The target is a porin family protein from an unclassified Sulfuricurvum, and the sequence shown may be just one domain of it.

Target sequence: MILDYCMEQLMKKLALLGLLNVAMMASESGWYVGGDVGRTKEKDETSTGNHYSNTSTAYSAKIGYYFDNNVRGYAFYQHINRGDFAKPTNAYGGGCDYLFGDNAFKPFLGAIVGYSVYKNGNYKQDGLAYGGQVGINYGLNEHFSVDAGYRYLFSDATYKSGNYKEEITSFQSFFAGVNYKF

The binder is a 64-residue minibinder that starts as: PTKEEYRKYLRENLPPPGQSANILGELIVDVKFGAKSEEEFKEKMEELKEQFPQFAEFIEKLQN

Backbone model:
């Protein structure tokens, strides 16, 4: 009787402490959506020894989660233009950013992995893309923030036809974007 | 044809590769609108065929 009462009170206090901790974590964490636009420099190499580069506009859309005010993870889609005579490439993947500091102005450093896909008729140039990003996140209010930064991705997206090969070796971007935390 | 009309033609008719087609397309436009004679045009187009052997048949068609 007395032991059962004590155990019940202890379980209620532990549950309350758990709810308070979850509530405190929820005030710092949350889902977000975002997007960016930027100028992306693509570098390519061929099996004939040629090197090409092109700078074009790229867009991205993101859905992600702030684990706290300093760590966010996301899934992304990116649309990358490739110049006047080529169709765009699309990239898909995820990343994780560490945001430094505890005020509205936060430098960030991130890691990215994804897969780029290019198809134009029977021409296909697909491959892994990976690298990182650095930038600044600035909180406008509880919900809105802006990003500005630089992204570098190594790539092995390759087209092969007979003995000919054409590979995207890197993407480099300067970008600006907005985020909305729910 | 105007430069923009010729660019549209190339956009629609270049064989479908990636950045090599984008680079070739820009070079062809430069040769087409920069050459002073048909002979100079053909000479520069022969140089492009050496640089882009994968497009040699397409480049040959543009010379005729």
């Amino acid at each position: 009787m007395i032991l059962d009462y004590c155990m019940e009170q202890l379980m209620k206090k532990l549950a309350l402490l758990g709810l308070l901790n979850v509530a405190m974590m929820a005030s710092e964490s949350g889902w977000y959506v975002g997007g960016d636009v930027g100028r992306t420099k693509e570098k390519d190499e061929t099996s004939t020894g040629n090197h090409y580069s092109n700078t074009s506009t790229a867009y991205s859309a993101k859905i992600g989660y702030y684990f706290d005010n300093n760590v966010r993870g996301y899934a992304f889609y990116q649309h990358i233009n490739r110049g006047d005579f080529a169709k765009p490439t699309n990239a898909y993947g995820g990343g994780c950013d560490y945001l430094f500091g505890d005020n509205a102005f936060k430098p960030f450093l991130g890691a990215i992995v994804g897969y780029s896909v290019y198809k134009n008729g029977n021409y296909k140039q697909d491959g892994l893309a990976y690298g990182g990003q650095v930038g600044i996140n600035y909180g406008l209010n509880e919900h809105f923030s802006v990003d500005a930064g630089y992204r570098y991705l190594f790539s092995d997206a390759t087209y092969k036809s007979g003995n000919y090969k054409e590979e995207i070796t890197s993407f480099q971007s300067f970008f600006a974007g907005v985020n909305y935390k729910f | 044809p105007t430069k923009e009309e010729y660019r549209k033609y190339l956009r629609e008719n270049l064989p479908p590769p990636g950045q090599s087609a984008n680079i070739l397309g820009e070079l062809i436009v430069d040769v087409k609108f920069g050459a002073k004679s048909e002979e100079e045009f053909k000479e520069k187009m022969e140089e492009l065929k050496e640089q882009f052997p994968q497009f040699a048949e397409f480049i040959e068609k543009l010379q005729n």

The site spans strands and loops. The target's strands offer polar E42, D44, N54 and E166 alongside tyrosines such as Y52, Y123 and Y164, while one of its loops presents D84 and F85. All structures and binding effects here are computed, and none is measured. Each trial mutates the baseline, the best binder so far.

## Trial 1

Problem: Does P16A/A21Y impair binding to the target?

Solution: Yes, binding is predicted to suffer. Binder loop residue P16 rests against target N120, whereas alanine only grazes target Y123. In helix 2, the new tyrosine finds no steady partner. Losing proline's packing and rigidity may matter, but the mutations are not separated. The baseline stands.

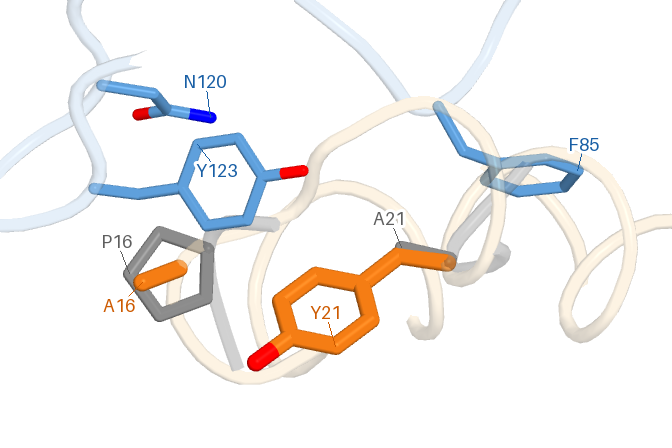
P16A/A21Y near target F85, N120 and Y123, with old side chains gray, new ones orange and target residues blue. Only one of the repeated predictions is pictured each time, with dashes for its possible hydrogen bonds; the text follows the consensus of the predictions, so the two can differ.

## Trial 2

Problem: What's the likely effect of E26D/Q54P?

Solution: A predicted loss, with no reliable bound structure. In the baseline, E26 of helix 2 lies against target F85, and loop residue Q54 hydrogen-bonds to target Y164. Aspartate has less reach and proline lacks the amide, so either could be responsible. Neither is kept.

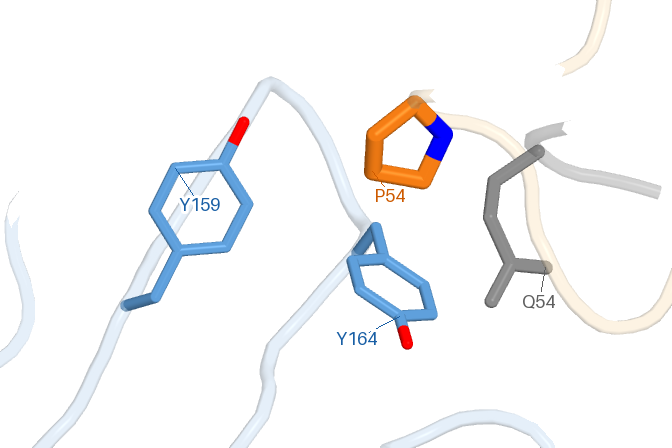
Q54P beside target Y159 and Y164.

## Trial 3

Problem: Any binding penalty from P16A/P17F/Q19K?

Solution: Yes, a large predicted penalty, and the binder's placement becomes uncertain. The baseline's loop prolines touch target N120 and Y123, while Q19 in helix 2 hydrogen-bonds to target E42. Lysine might seem suited to that acid, but this combination cannot show its individual effect. All are dropped.

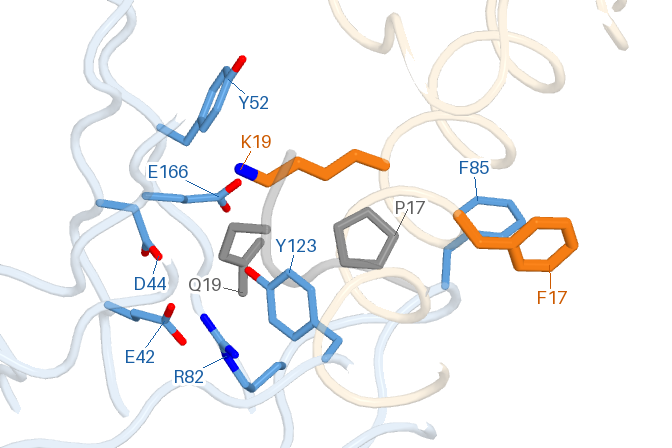
P17F/Q19K, laid onto the baseline's pose, near target E42, D44 and Y123.

## Trial 4

Problem: Does Q19N/A21L/E26M impair binding?

Solution: Yes, severely in the prediction, which yields no dependable complex. All these positions lie in helix 2. Asparagine keeps Q19's amide but may be too short to reach target E42, and the other mutations alter side chains near target F85. The baseline is unchanged.

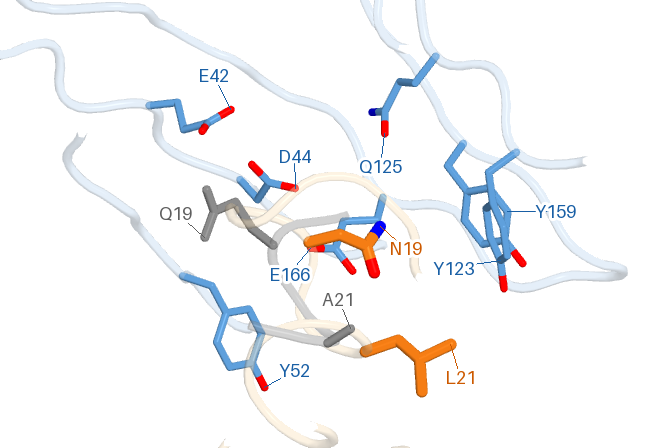
Q19N/A21L with target E42, D44 and E166.

## Trial 5

Problem: What's the likely effect of P17N/E26K?

Solution: A predicted gain. Like proline, binder N17 touches target Y123, but it also hydrogen-bonds to it and, through its backbone, to target Y118. K26 removes a negative charge near target D84 and bonds to target N54. Either change could outweigh the lost salt bridge between binder R11 and target D84. This becomes the baseline.

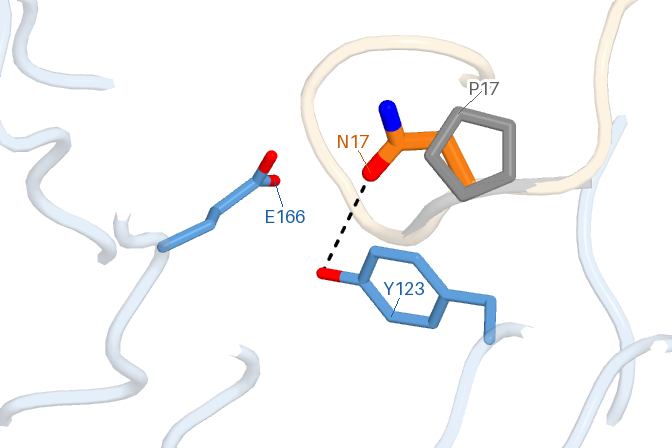
P17N beside target Y123 and E166.

## Trial 6

Problem: Any binding penalty from N22Q?

Solution: Yes, a penalty is predicted. N22, in helix 2, hydrogen-bonds to the target backbone at R82, D84 and F85. The longer glutamine loses the bond to R82, and binder Q19 loses its backbone bond to target E166. This spot seems to fit the shorter amide, so N22 stays.

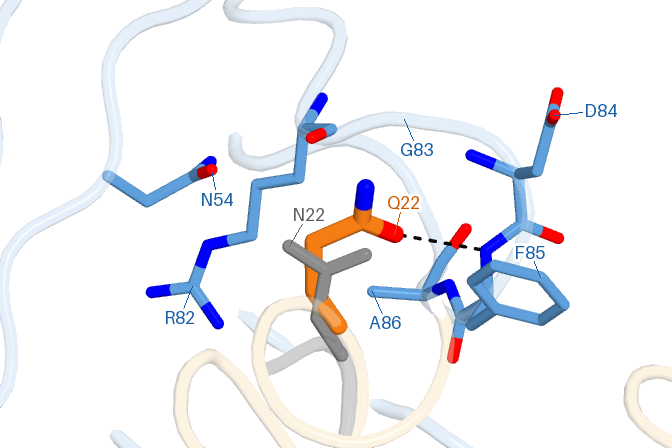
N22Q against the target loop from R82 to A86.

## Trial 7

Problem: Does G18Y impair binding?

Solution: Yes, predicted binding falls sharply. The binder's loop glycine only brushes the target. Tyrosine adds packing against target Y159 and Y164, but neighboring binder Q19 loses its contact with target N54 and its backbone bond to target E166. The bulk probably displaces the start of helix 2. Glycine is retained.

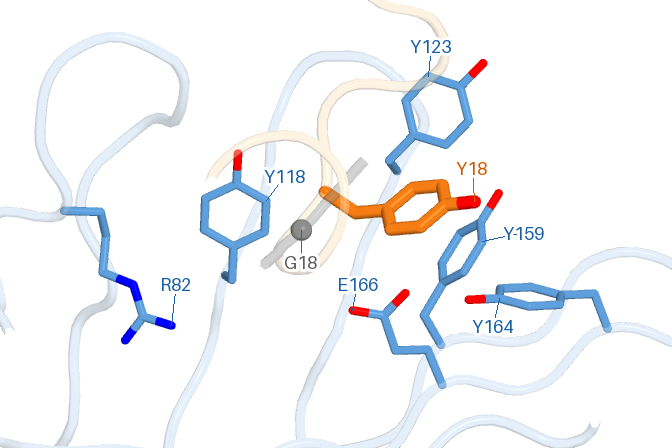
G18Y among target Y123, Y159, Y164 and E166.

## Trial 8

Problem: What's the likely effect of R11N/N22Y/I23R?

Solution: A large predicted loss, without a trustworthy pose. In the baseline, R11 of helix 1 leans on target D84 and F85, N22 bonds to that loop's backbone, and I23 meets target Y52. Losing the amide at 22 or putting charge at hydrophobic 23 could each be costly. None is kept.

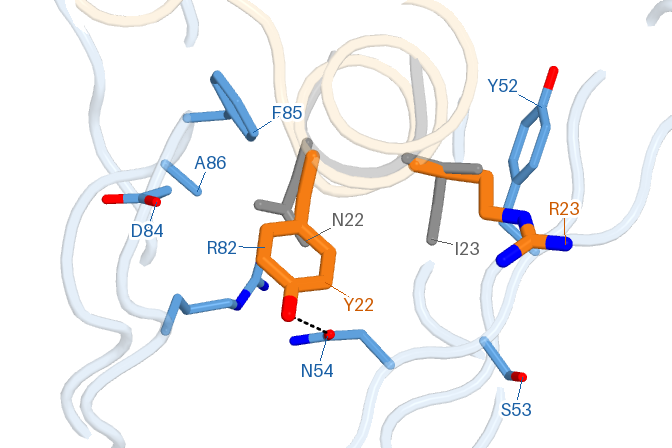
N22Y/I23R near target Y52, D84 and F85.

## Trial 9

Problem: Any binding penalty from L14D/Q19E?

Solution: Yes, a heavy one is predicted, and no pose is convincing. Binder loop residue L14 covers target F85, a poor setting for aspartate. Glutamate at 19 would face the target acids E42 and D44 without glutamine's hydrogen-bond donor. Both are plausible causes, and both are discarded.

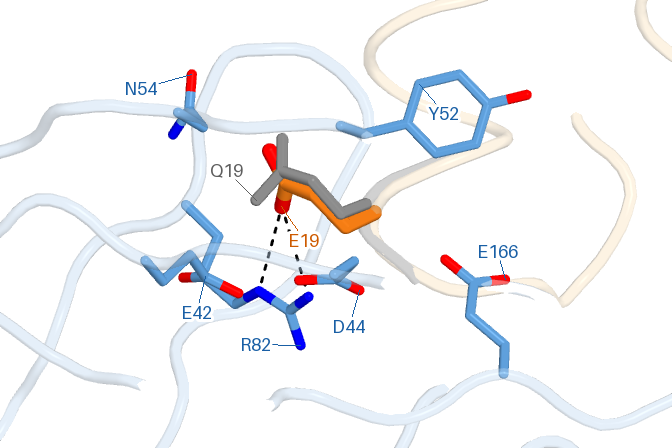
Q19E near target E42, D44 and E166.

## Trial 10

Problem: Does N22Y alone impair binding?

Solution: Yes, the predicted damage is large. Tyrosine bonds to target N54 and the backbone of R82, but gives up asparagine's bonds to the backbone of target D84 and F85. New contacts elsewhere do not compensate, which suggests that a close fit to this loop matters more than size. The baseline holds.

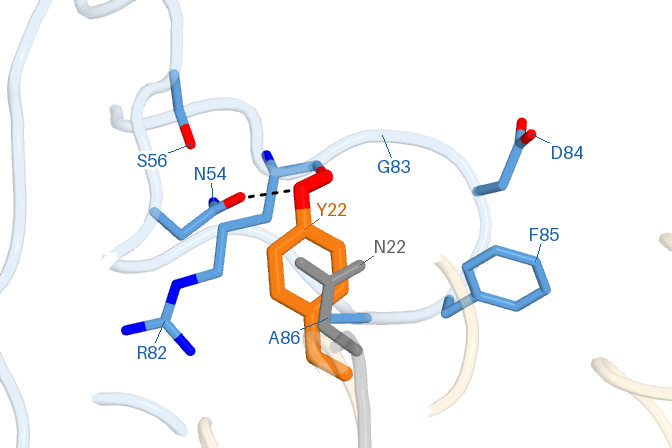
N22Y with target N54, R82, D84 and F85.

## Trial 11

Problem: What's the likely effect of R7K/N17L?

Solution: A steep predicted loss, leaving the binding mode unresolved. R7 in helix 1 lies against target F85, and lysine keeps its charge but changes its shape. Leucine cannot make N17's side-chain hydrogen bond to target Y123, though the original proline cannot either, so the cause is unclear. Neither mutation is adopted.

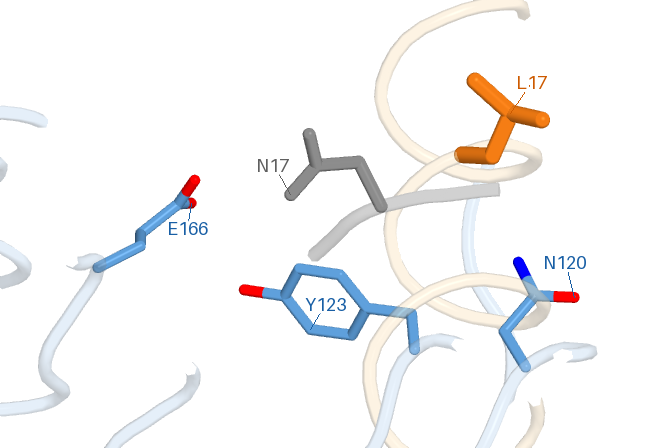
N17L, laid onto the baseline's pose, near target N120, Y123 and E166.

## Trial 12

Problem: Any binding penalty from P16N/N22Q/P53N?

Solution: Yes, a large computed penalty, with no reliable placement. N22Q is already unfavorable alone. Here the binder also loses P16, which touches target N120, and P53, which skims target N50. Looser binder loops may add to the cost. The baseline remains.

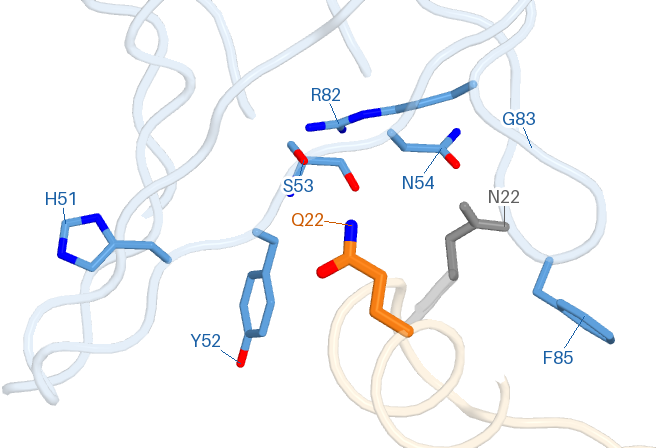
N22Q, laid onto the baseline's pose, near target R82, G83 and F85.

## Trial 13

Problem: Does N22L/Q51N impair binding?

Solution: Yes, predicted binding is much weaker. Leucine touches target N54, R82 and A86, but its side chain cannot hydrogen-bond to the target loop. In helix 3, N51 keeps the backbone bond to target N50 and adds one to target Y52. Position 22 is therefore the likelier cause. Both mutations are set aside.

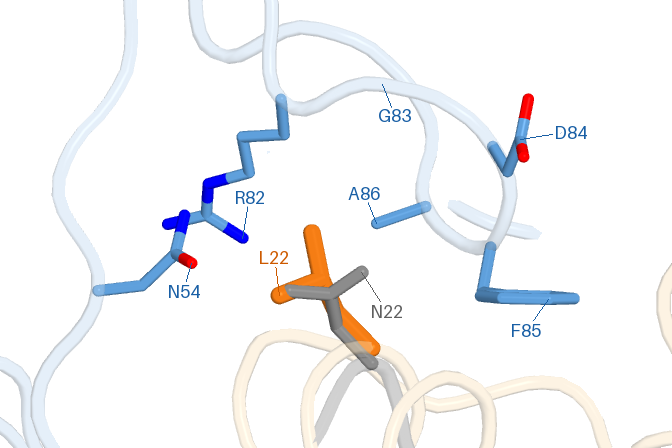
N22L beside target N54, R82 and A86.

## Trial 14

Problem: What's the likely effect of K26Y?

Solution: A gain in predicted binding. Binder residue 26 gives up its bond to target N54 but keeps touching target F85. Tyrosine now lies against target D84 and hydrogen-bonds to both its side chain and backbone. A ring with a hydroxyl seems well suited to this adjacent acid and aromatic. This is the new baseline.

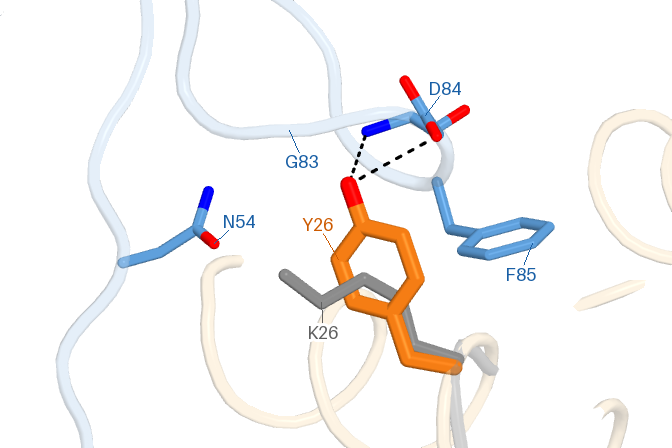
K26Y with target N54, D84 and F85.

## Trial 15

Problem: Any binding penalty from G25A?

Solution: None is predicted, and no bonus either. The added methyl in helix 2 reaches target F85. Meanwhile, binder R11 trades its packing on target D84 and F85 for a bond to the D84 backbone, so the changes may cancel. G25 stays.

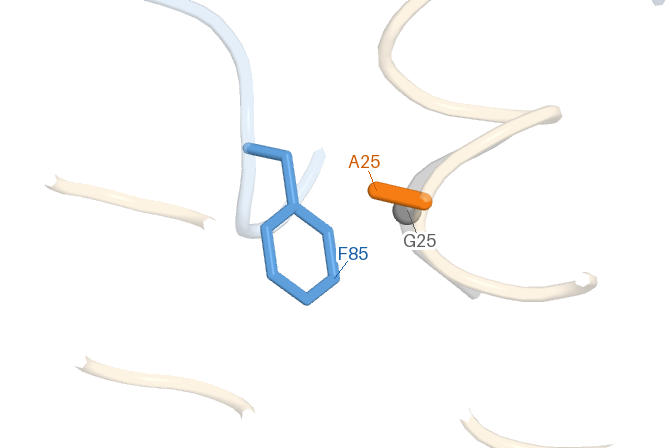
G25A next to target F85.

## Trial 16

Problem: Does R11K/N17Y/Y26E impair binding?

Solution: No, it is predicted to improve binding. Binder Y17 keeps the backbone bond to target Y118 and extends its packing from target Y123 to Y159 and Y164. Binder G18 gains a backbone bond to target Y123. K11 touches only target F85, and E26 restores the like charge near target D84. The aromatic packing plausibly outweighs that drawback, although no mutation is isolated. All three enter the baseline.

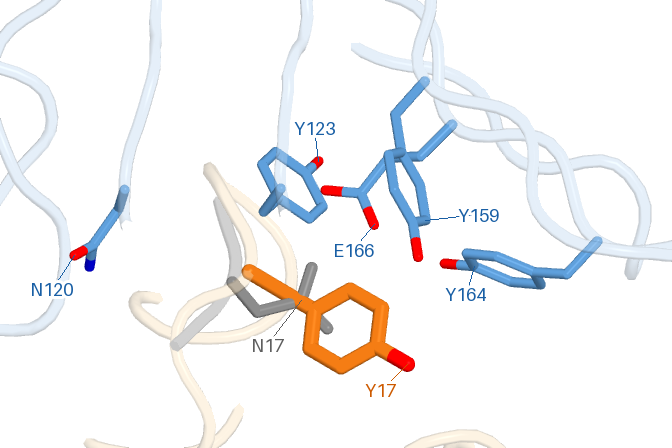
N17Y among target Y123, Y159 and Y164.

## Trial 17

Problem: What's the likely effect of K11R/Y17L/I23T?

Solution: A large predicted loss. Binder L17 still touches target Y123 and Y159, but loses target Y164 and the backbone bond to Y118. T23 offers target Y52 a smaller, more polar surface, while R11 regains contact with target D84. Poorer packing at 17 or 23 is a reasonable explanation. The baseline is kept.

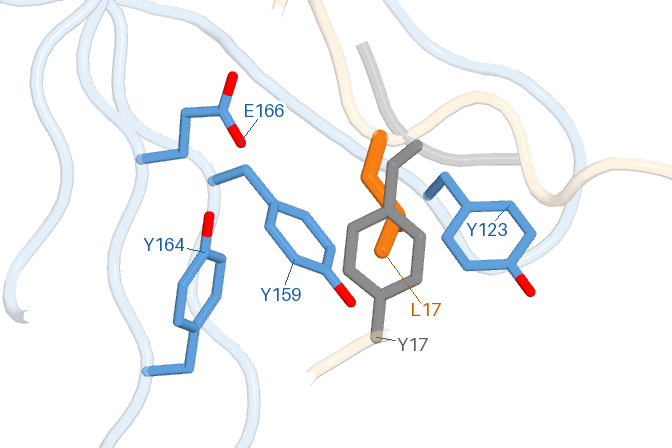
Y17L near target Y123, Y159 and Y164.

## What the target wants

The best design comes from trial 16: PTKEEYRKYLKENLPPYGQSANILGELIVDVKFGAKSEEEFKEKMEELKEQFPQFAEFIEKLQN

It differs from the start only by R11K/P17Y, yet its predicted binding is far better and its modelled interface is confident.

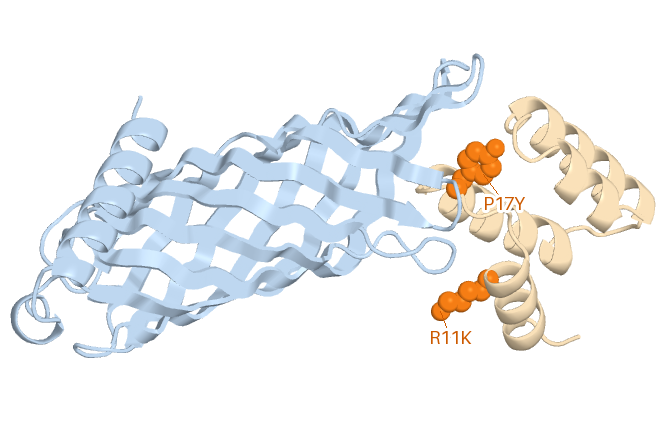
The final complex, with the target pale blue, the binder pale orange and the side chains changed by R11K/P17Y as orange spheres.

The predictions favor a compact amide at binder position 22 to hydrogen-bond with the target backbone at R82, D84 and F85. They favor glycine at 18, and tyrosine at 17 against target Y123, Y159 and Y164, though that tyrosine is tested only with other mutations. Binder Q19 and S20 supply polar partners for target E42 and E166. Every replacement of Q19 fares poorly, again always in combination.

Around this core, the best model covers target F85 with binder R7, L10, K11 and L14, and target Y52 with binder I23 and F52. Binder P16 meets target N120, and binder Q54 bonds to target Y164. Position 26 is more permissive: tyrosine is predicted to beat lysine, yet the best design carries glutamate.

The predictions argue most clearly against bulk at 18 and a longer or aromatic side chain at 22. More tentatively, they disfavor leucine at 17 or 22, charge at 14 or 19, and polar residues at 23. Added contacts do not appear to pay when they come at the expense of the central hydrogen bonds.